Designing a minibinder against CowN

The binder covers a helical surface of CowN, the N(2)-fixation sustaining protein of Gammaproteobacteria, where aromatic and aliphatic side chains lie among polar and charged ones. It is a 63-residue minibinder with four helices. All binding outcomes here are predictions drawn from computed structures of the two proteins together, and neither structures nor outcomes have been measured.

Target sequence: MSSNITDRYISFCNINCDENADRLISMLEQHLNAKRGGELWLTYFHDKRAEQAKMQRDNLNFIGNQTNPLYEYFEVCEDTQALELLYKIEQECC

Starting binder sequence: SRLERYYYYSNHKTLRQLVAMLPPGELREIVADLERLYEANRGDTEIAAMYFTLRRIVERYLQ

The two are predicted to dock like this:
Amino acid sequence: MSSNITDRYISFCNINCDENADRLISMLEQHLNAKRGGELWLTYFHDKRAEQAKMQRDNLNFIGNQTNPLYEYFEVCEDTQALELLYKIEQECC
Amino acid sequence: SRLERYYYYSNHKTLRQLVAMLPPGELREIVADLERLYEANRGDTEIAAMYFTLRRIVERYLQ
């Protein structure tokens, strides 16, 4: 019996981290596209996202290297949902 | 400095734990220093973001 629970548990551990990372980056991009947070942060993350693309680093790697800036940016944007998701990613995946 | 190293190389929780162990008088001096460092480095976005972030973290523990 390949139980749905066992398959979900294995998939959940691997997929959940990447899926949550992708969701957090989507939330970041929504704020950047809306020009929230001020020029310092818009310039900072524009450059860091370009660097990530150039170096072909995945979103979980990006989040692990950018946790303190991401916390502060989501604080500045007053995005409590992003802060909670970032905390979950940091505790479970990093 | 020690805070700068923790900003780049430690997780969010470890950085806040370090700051939480500091005496309030030292925290006030650090905030003043971080404000000066932020203003001195406004032309370098990465360094300015670091000092801005560090100041905000330390200020939370002055309450």
């Amino acid at each position: 019996m390949s139980s749905n629970i066992t398959d979900r548990y294995i998939s959940f551990c691997n997929i959940n981290c990447d899926e949550n990372a992708d969701r957090l980056i989507s939330m970041l991009e929504q704020h950047l596209n809306a020009k929230r947070g001020g020029e310092l942060w818009l310039t900072y993350f524009h450059d860091k996202r370009a660097e990530q693309a150039k170096m072909q680093r995945d979103n979980l790697n990006f989040i692990g290297n950018q946790t303190n800036p991401l916390y502060e940016y989501f604080e500045v944007c007053e995005d409590t949902q992003a802060l909670e998701l970032l905390y979950k990613i940091e505790q479970e995946c990093c | 400095s020690r805070l700068e190293r923790y900003y780049y190389y430690s997780n969010h929780k470890t950085l806040r734990q370090l700051v939480a162990m500091l005496p309030p008088g030292e925290l006030r001096e650090i905030v003043a220093d971080l404000e000066r460092l932020y203003e001195a480095n406004r032309g370098d976005t990465e360094i300015a973001a670091m000092y801005f972030t560090l100041r905000r973290i330390v200020e939370r523990y002055l309450q």

Each mutant is built on and compared with the baseline, the best design so far. Substitutions are always in the binder.

What does Tyr6Ser/Tyr7Arg do in helix 1? It is predicted to impair binding. In the baseline, Tyr7 rests against target Asn68 and Pro69 and makes a backbone hydrogen bond to Asn68, which Tyr6 only grazes. The mutant cannot be placed reliably on the target. Lost aromatic packing may be responsible, though the two substitutions cannot be judged separately.

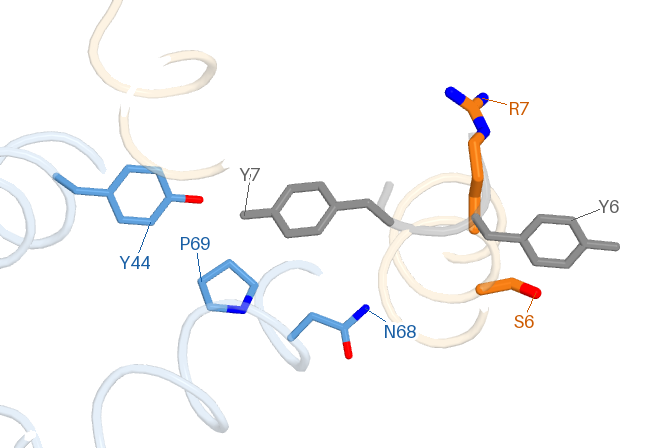
Tyr6Ser/Tyr7Arg, with old side chains in gray, new ones in orange, and target Tyr44, Asn68 and Pro69 in blue. Each close-up shows one of several predicted models, with close polar atoms joined by dashes; a bond that most other predictions lack is treated as absent in the text.

How does Thr45Pro fare, early in helix 4? The prediction is impaired binding. Threonine lies against target Thr43 and Tyr44, whereas the mutant has no dependable binding position. Proline lacks a backbone amide hydrogen and restricts the chain, so it may disturb this end of the helix.

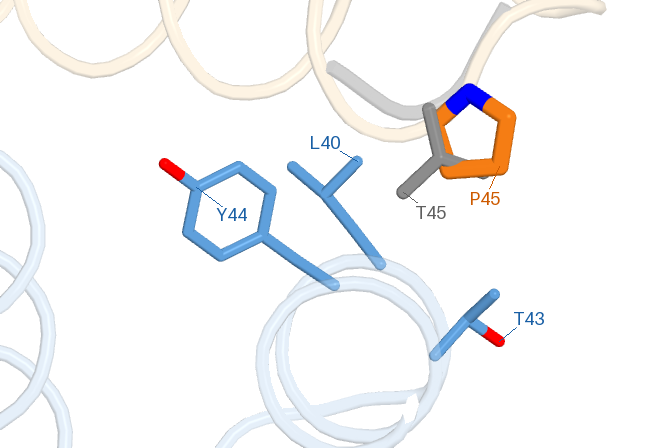
Thr45Pro overlaid on the baseline pose, beside target Leu40, Thr43 and Tyr44.

What follows from Tyr7Asn/Arg56Asn? This pair is predicted to impair binding. Arg56, in helix 4, forms a salt bridge with target Glu72, which a neutral asparagine cannot do, and Tyr7 gives up the ring that lies by target Asn68 and Pro69. Either loss could matter, but the modeled complex is too uncertain to show new contacts.

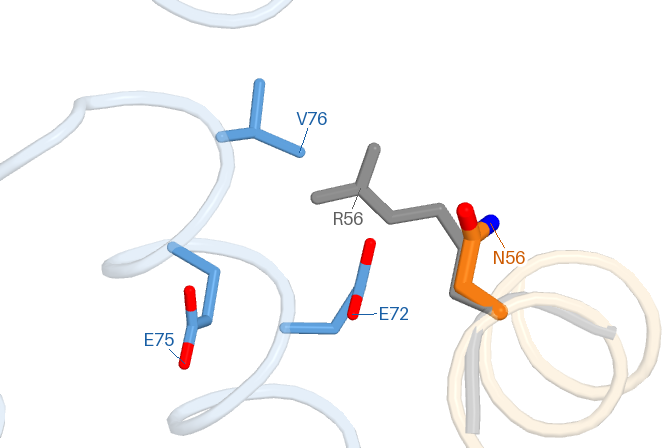
Arg56Asn overlaid on the baseline pose, near target Glu72, Glu75 and Val76.

What about Glu46Lys/Arg60Lys, both in helix 4? Binding is predicted to be impaired. Glu46 touches target Tyr44 and pairs with target Lys48, while Arg60 pairs with target Glu72 and Glu75. The mutant's placement is unresolved. Position 60 keeps its charge, but position 46 reverses it, making repulsion from target Lys48 a plausible contributor.

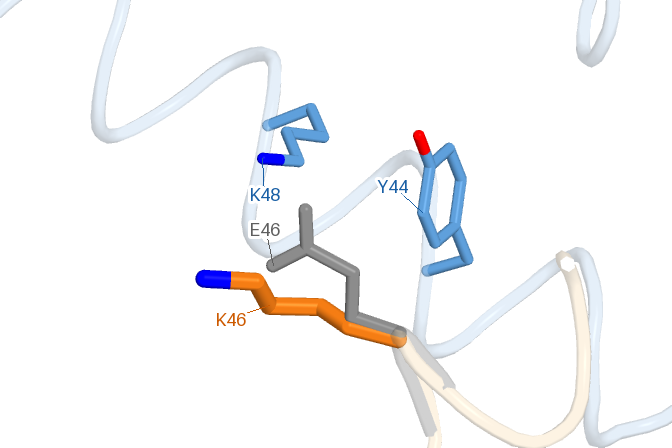
Glu46Lys overlaid on the baseline pose, with target Tyr44 and Lys48.

How does Ala49Val affect helix 4? It is predicted to improve binding and becomes the baseline. Alanine contacts target Trp41 and Tyr44; valine keeps both and reaches target Leu40. Its branched side chain probably fills this hydrophobic patch more fully, even though binder Phe52 loses touch with Leu40 and binder Arg60 with target Glu75.

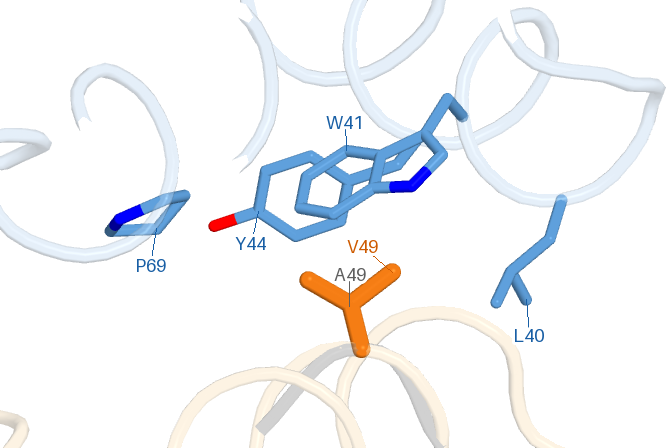
Ala49Val among target Leu40, Trp41, Tyr44 and Pro69.

What happens one turn along, with Thr53Arg? It is predicted to impair binding severely. Threonine sits against target Asn68 and Glu72, and with arginine no trustworthy arrangement emerges. Although a positive charge might seem to suit Glu72, the site probably has too little room for so long a side chain.

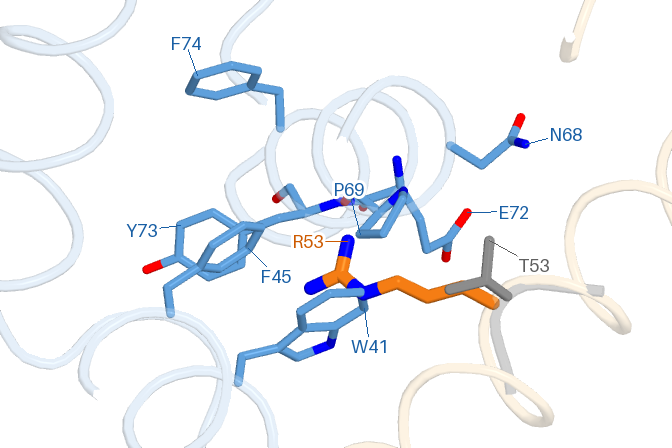
Thr53Arg overlaid on the baseline pose, with target residues including Trp41, Asn68, Pro69 and Glu72.

And Glu29Arg/Thr53Val? The pair is predicted to improve binding, and both substitutions are carried forward. Position 29, in helix 3, has no lasting target contact with either residue. Val53 keeps threonine's contacts with target Asn68 and Glu72 and adds Trp41. Valine resembles threonine with a methyl in place of the hydroxyl, which may suit the tryptophan, though its effect is not isolated. Binder Leu15 and Ala48 also gain contact with target Asn68 and Leu40, respectively, while some packing against target Tyr44 and Glu72 is lost.

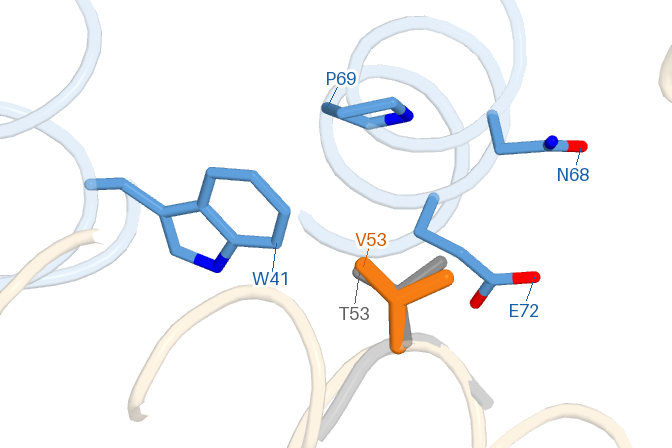
Thr53Val beside target Trp41, Asn68, Pro69 and Glu72.

What does adding hydroxyls through Phe52Tyr/Val53Ser do? A large impairment of binding is predicted. Position 52 keeps target Trp41 and trades Val76 for Leu40. Ser53 retains only target Glu72, losing Trp41 and Asn68, and binder His12 loses a hydrogen bond to Asn68. Serine may be too small and polar here, but the tyrosine could also contribute.

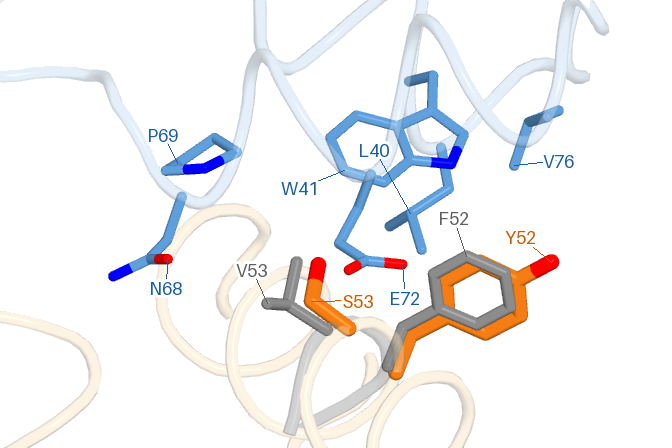
Phe52Tyr/Val53Ser with target Leu40, Trp41, Asn68, Pro69, Glu72 and Val76.

How does Tyr7Ile/Glu46His compare? It is predicted to impair binding greatly. Ile7 only brushes target Asn68, without the earlier hydrogen bond or Pro69 packing. His46 hydrogen-bonds to target Asp47, replacing the salt bridge to Lys48. Binder Tyr8 picks up target Tyr44, Asn68 and Pro69, but binder Asn11, His12 and Leu15 lose contacts, suggesting a rearrangement that fails to compensate.

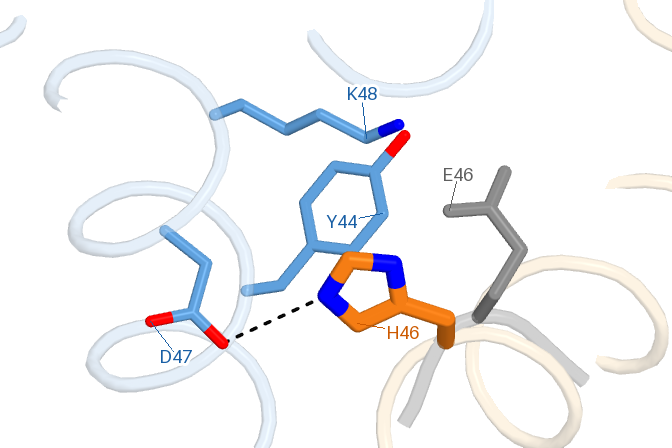
Glu46His near target Tyr44, Asp47 and Lys48.

What is the effect of Met21Ser in helix 2? Predicted binding is essentially unchanged, and the baseline stays. Neither side chain steadily engages the target. Binder Leu15 and Ala48 lose their contacts, at little apparent cost.

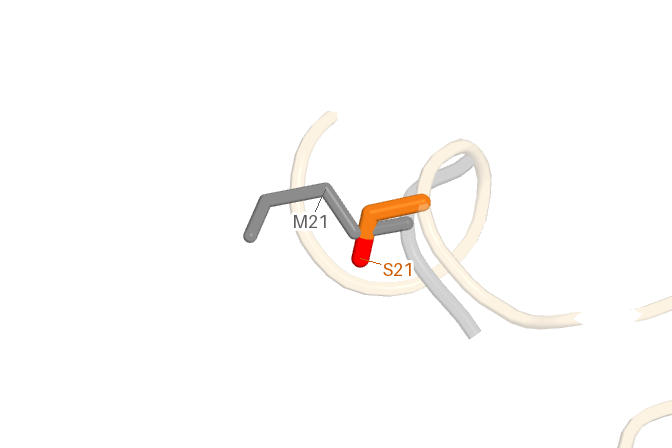
Met21Ser, with no target residue close enough to draw.

What comes of Asn11Ile, in the loop between helices 1 and 2? This substitution is predicted to impair binding sharply. Asparagine lies against target Glu90, while isoleucine finds no steady partner. The binder shifts: its Tyr7 leaves target Asn68 and Pro69, its Tyr8 meets target Asn65, and its Tyr9 meets target Gly64 and Glu90. Asparagine may support a loop shape that a branched isoleucine cannot easily adopt.

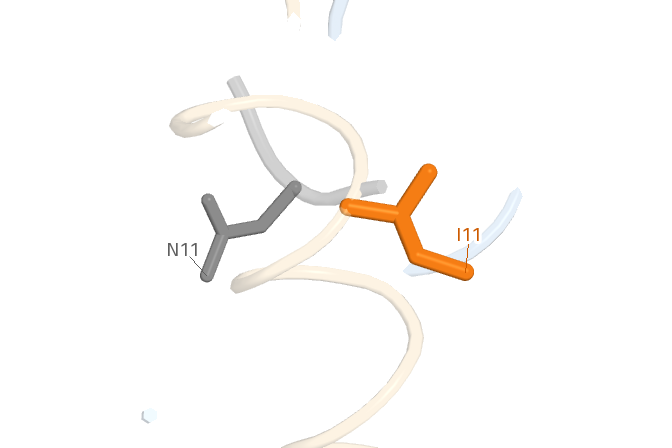
Asn11Ile, with the old binder overlaid on the new pose and no target residue near enough to draw.

Where does Thr14Ala/Glu46Asp lead? It is predicted to improve binding, giving a new baseline. Position 14, in helix 2, has no steady target contact before or after, and Asp46 preserves the salt bridge to target Lys48 with a shorter side chain. These contacts neither explain the gain nor assign it to one substitution.

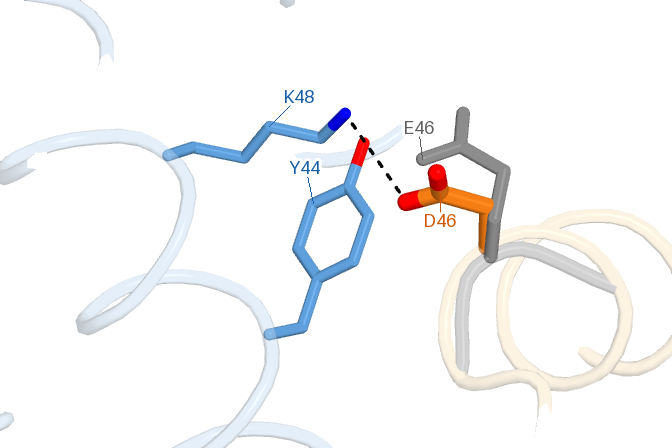
Glu46Asp beside target Tyr44 and Lys48.

How does the binder respond to Tyr7Ser/His12Tyr? Binding is predicted to be heavily impaired. His12, in helix 2, hydrogen-bonds to target Asn68, rests on Tyr71 and makes a backbone hydrogen bond to Glu90. The mutant has no reliable placement. Tyrosine may fit histidine's polar niche poorly, and serine probably cannot replace Tyr7's packing.

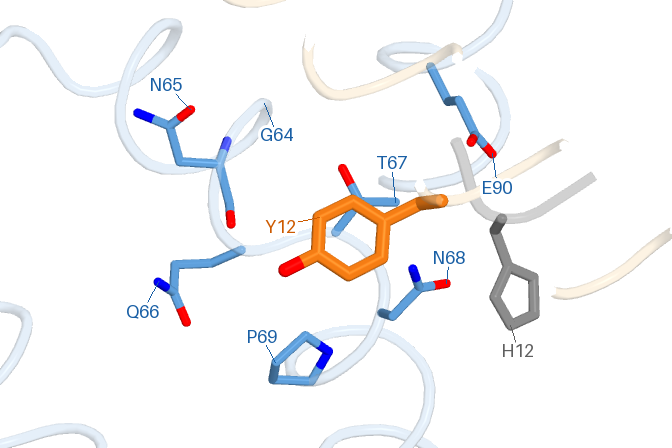
His12Tyr overlaid on the baseline pose, with target residues including Thr67, Asn68, Pro69 and Glu90.

What does Phe52Val bring to helix 4? It is predicted to improve binding and is kept. In this baseline Phe52 has no persistent target contact, and valine only skims target Leu40 and Trp41. Binder Ile57 gains contact with target Glu72, while binder Asn11 loses target Glu90. Removing the bulky ring may let the helix settle better.

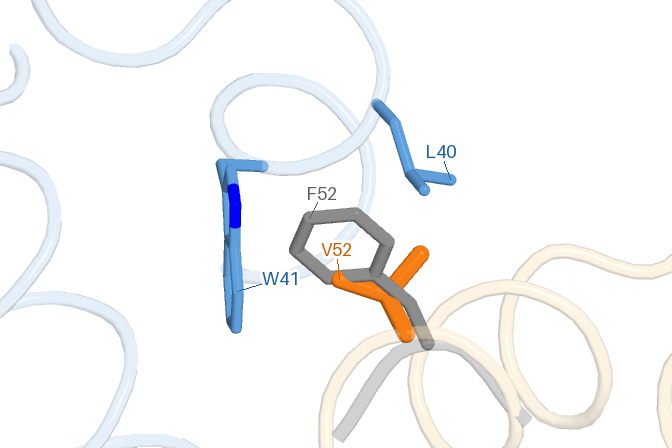
Phe52Val near target Leu40 and Trp41.

What about Glu4Val in helix 1? It leaves predicted binding about the same and is not adopted. Neither residue holds a target contact, and binder Thr45 simply exchanges target Leu40 for Tyr44.

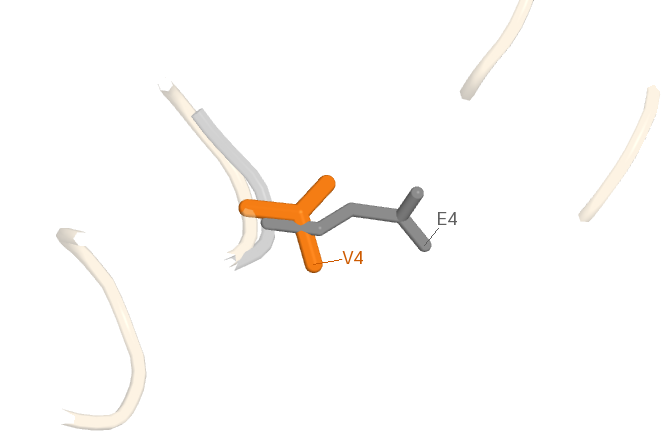
Glu4Val, with no target residue within drawing distance.

How does Leu54Ile fare in helix 4? No appreciable change in binding is predicted, so leucine stays. Neither isomer steadily touches the target, although neighboring binder Val53 loses contact with target Trp41.

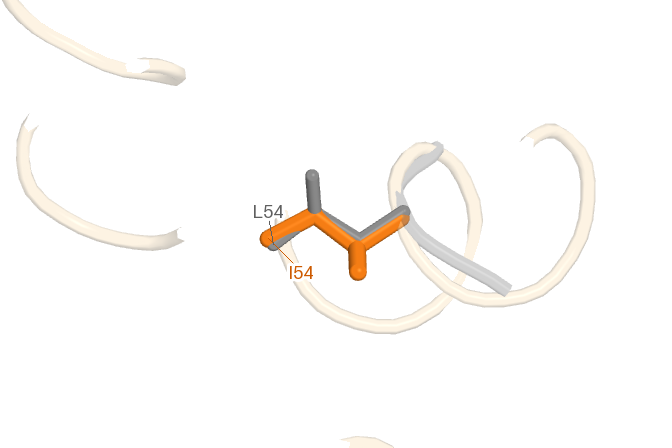
Leu54Ile, with no target residue near enough to show.

What results from Tyr6Phe/Arg60Ala? The pair is predicted to impair binding. Phe6 grazes target Asn68 just as tyrosine does, but Ala60 loses the salt bridge to target Glu72. Packing against Glu72 also passes from binder Ile57 to Arg56. The lost charge pair is the likelier cause, though it is not tested alone.

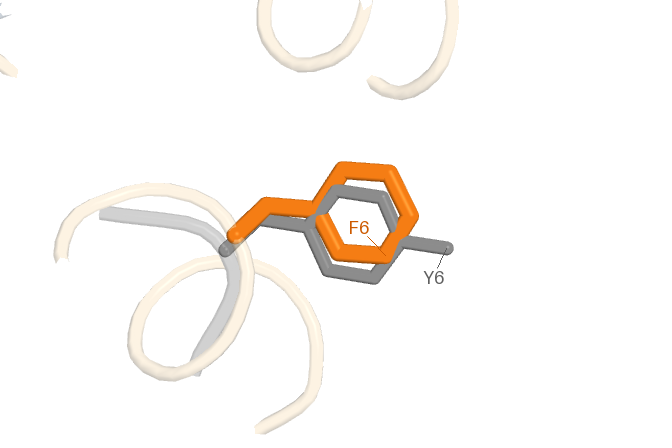
Tyr6Phe, with no target residue close enough to draw.

What does Leu22Tyr/Tyr38Ala do? It is predicted to impair binding. Neither loop position 22 nor position 38 in helix 3 steadily contacts the target, before or after. Binder Leu15 loses target Asn68 and binder Val49 loses target Pro69, while binder Thr45 gains target Tyr44. The effect may be indirect, through the binder's own packing.

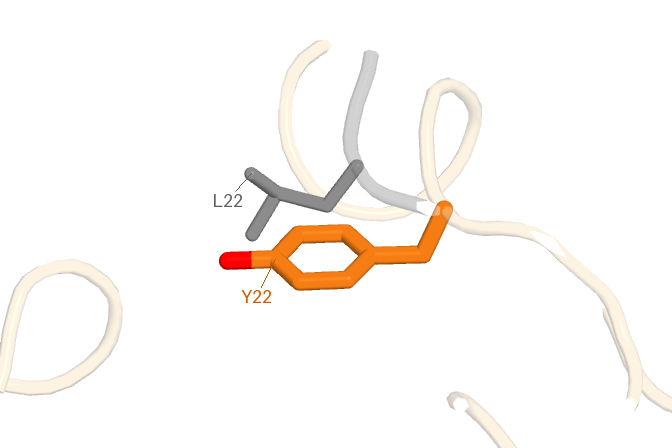
Leu22Tyr, with no target residue near enough to show.

The best design overall carries Thr14Ala/Glu29Arg/Glu46Asp/Ala49Val/Phe52Val/Thr53Val. It is predicted to bind far better than the start, and its interface is modeled with confidence.

Final binder sequence: SRLERYYYYSNHKALRQLVAMLPPGELRRIVADLERLYEANRGDTDIAVMYVVLRRIVERYLQ

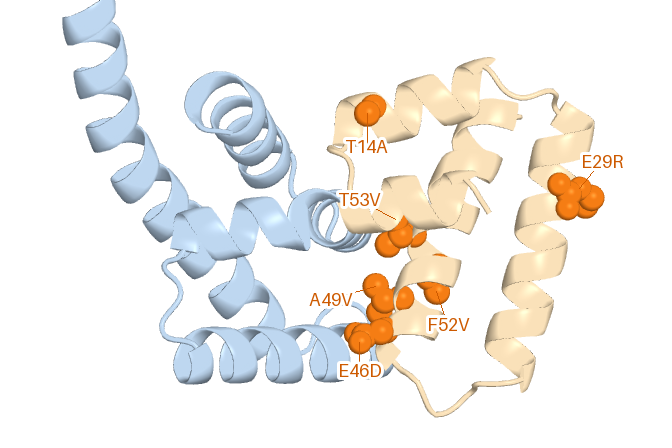
The final complex, with the target in pale blue, the binder in pale orange and side chains that differ from the start as orange spheres.

The predictions favor compact hydrophobic side chains along binder helix 4: Val49 against target Leu40, Trp41, Tyr44 and Pro69, Val53 against target Trp41, Asn68 and Glu72, and valine over an aromatic ring at position 52. Complementary charges flank this patch, with binder Asp46 facing target Lys48, and binder Arg56 and Arg60 facing target Glu72. Outside that helix, they favor keeping aromatic Tyr7 on target Asn68 and Pro69, His12 by target Tyr71 and Glu90, and Asn11 in the binder's loop. Support for Val53, Tyr7, His12 and the charged positions comes from paired substitutions, so their individual shares are uncertain.

In the binder, the predictions argue against proline at 45, isoleucine at 11 and arginine at 53. Less directly, they also disfavor serine at 53, giving up the flanking salt bridges, and replacing Leu22 and Tyr38 together, even though neither is a steady partner of the target.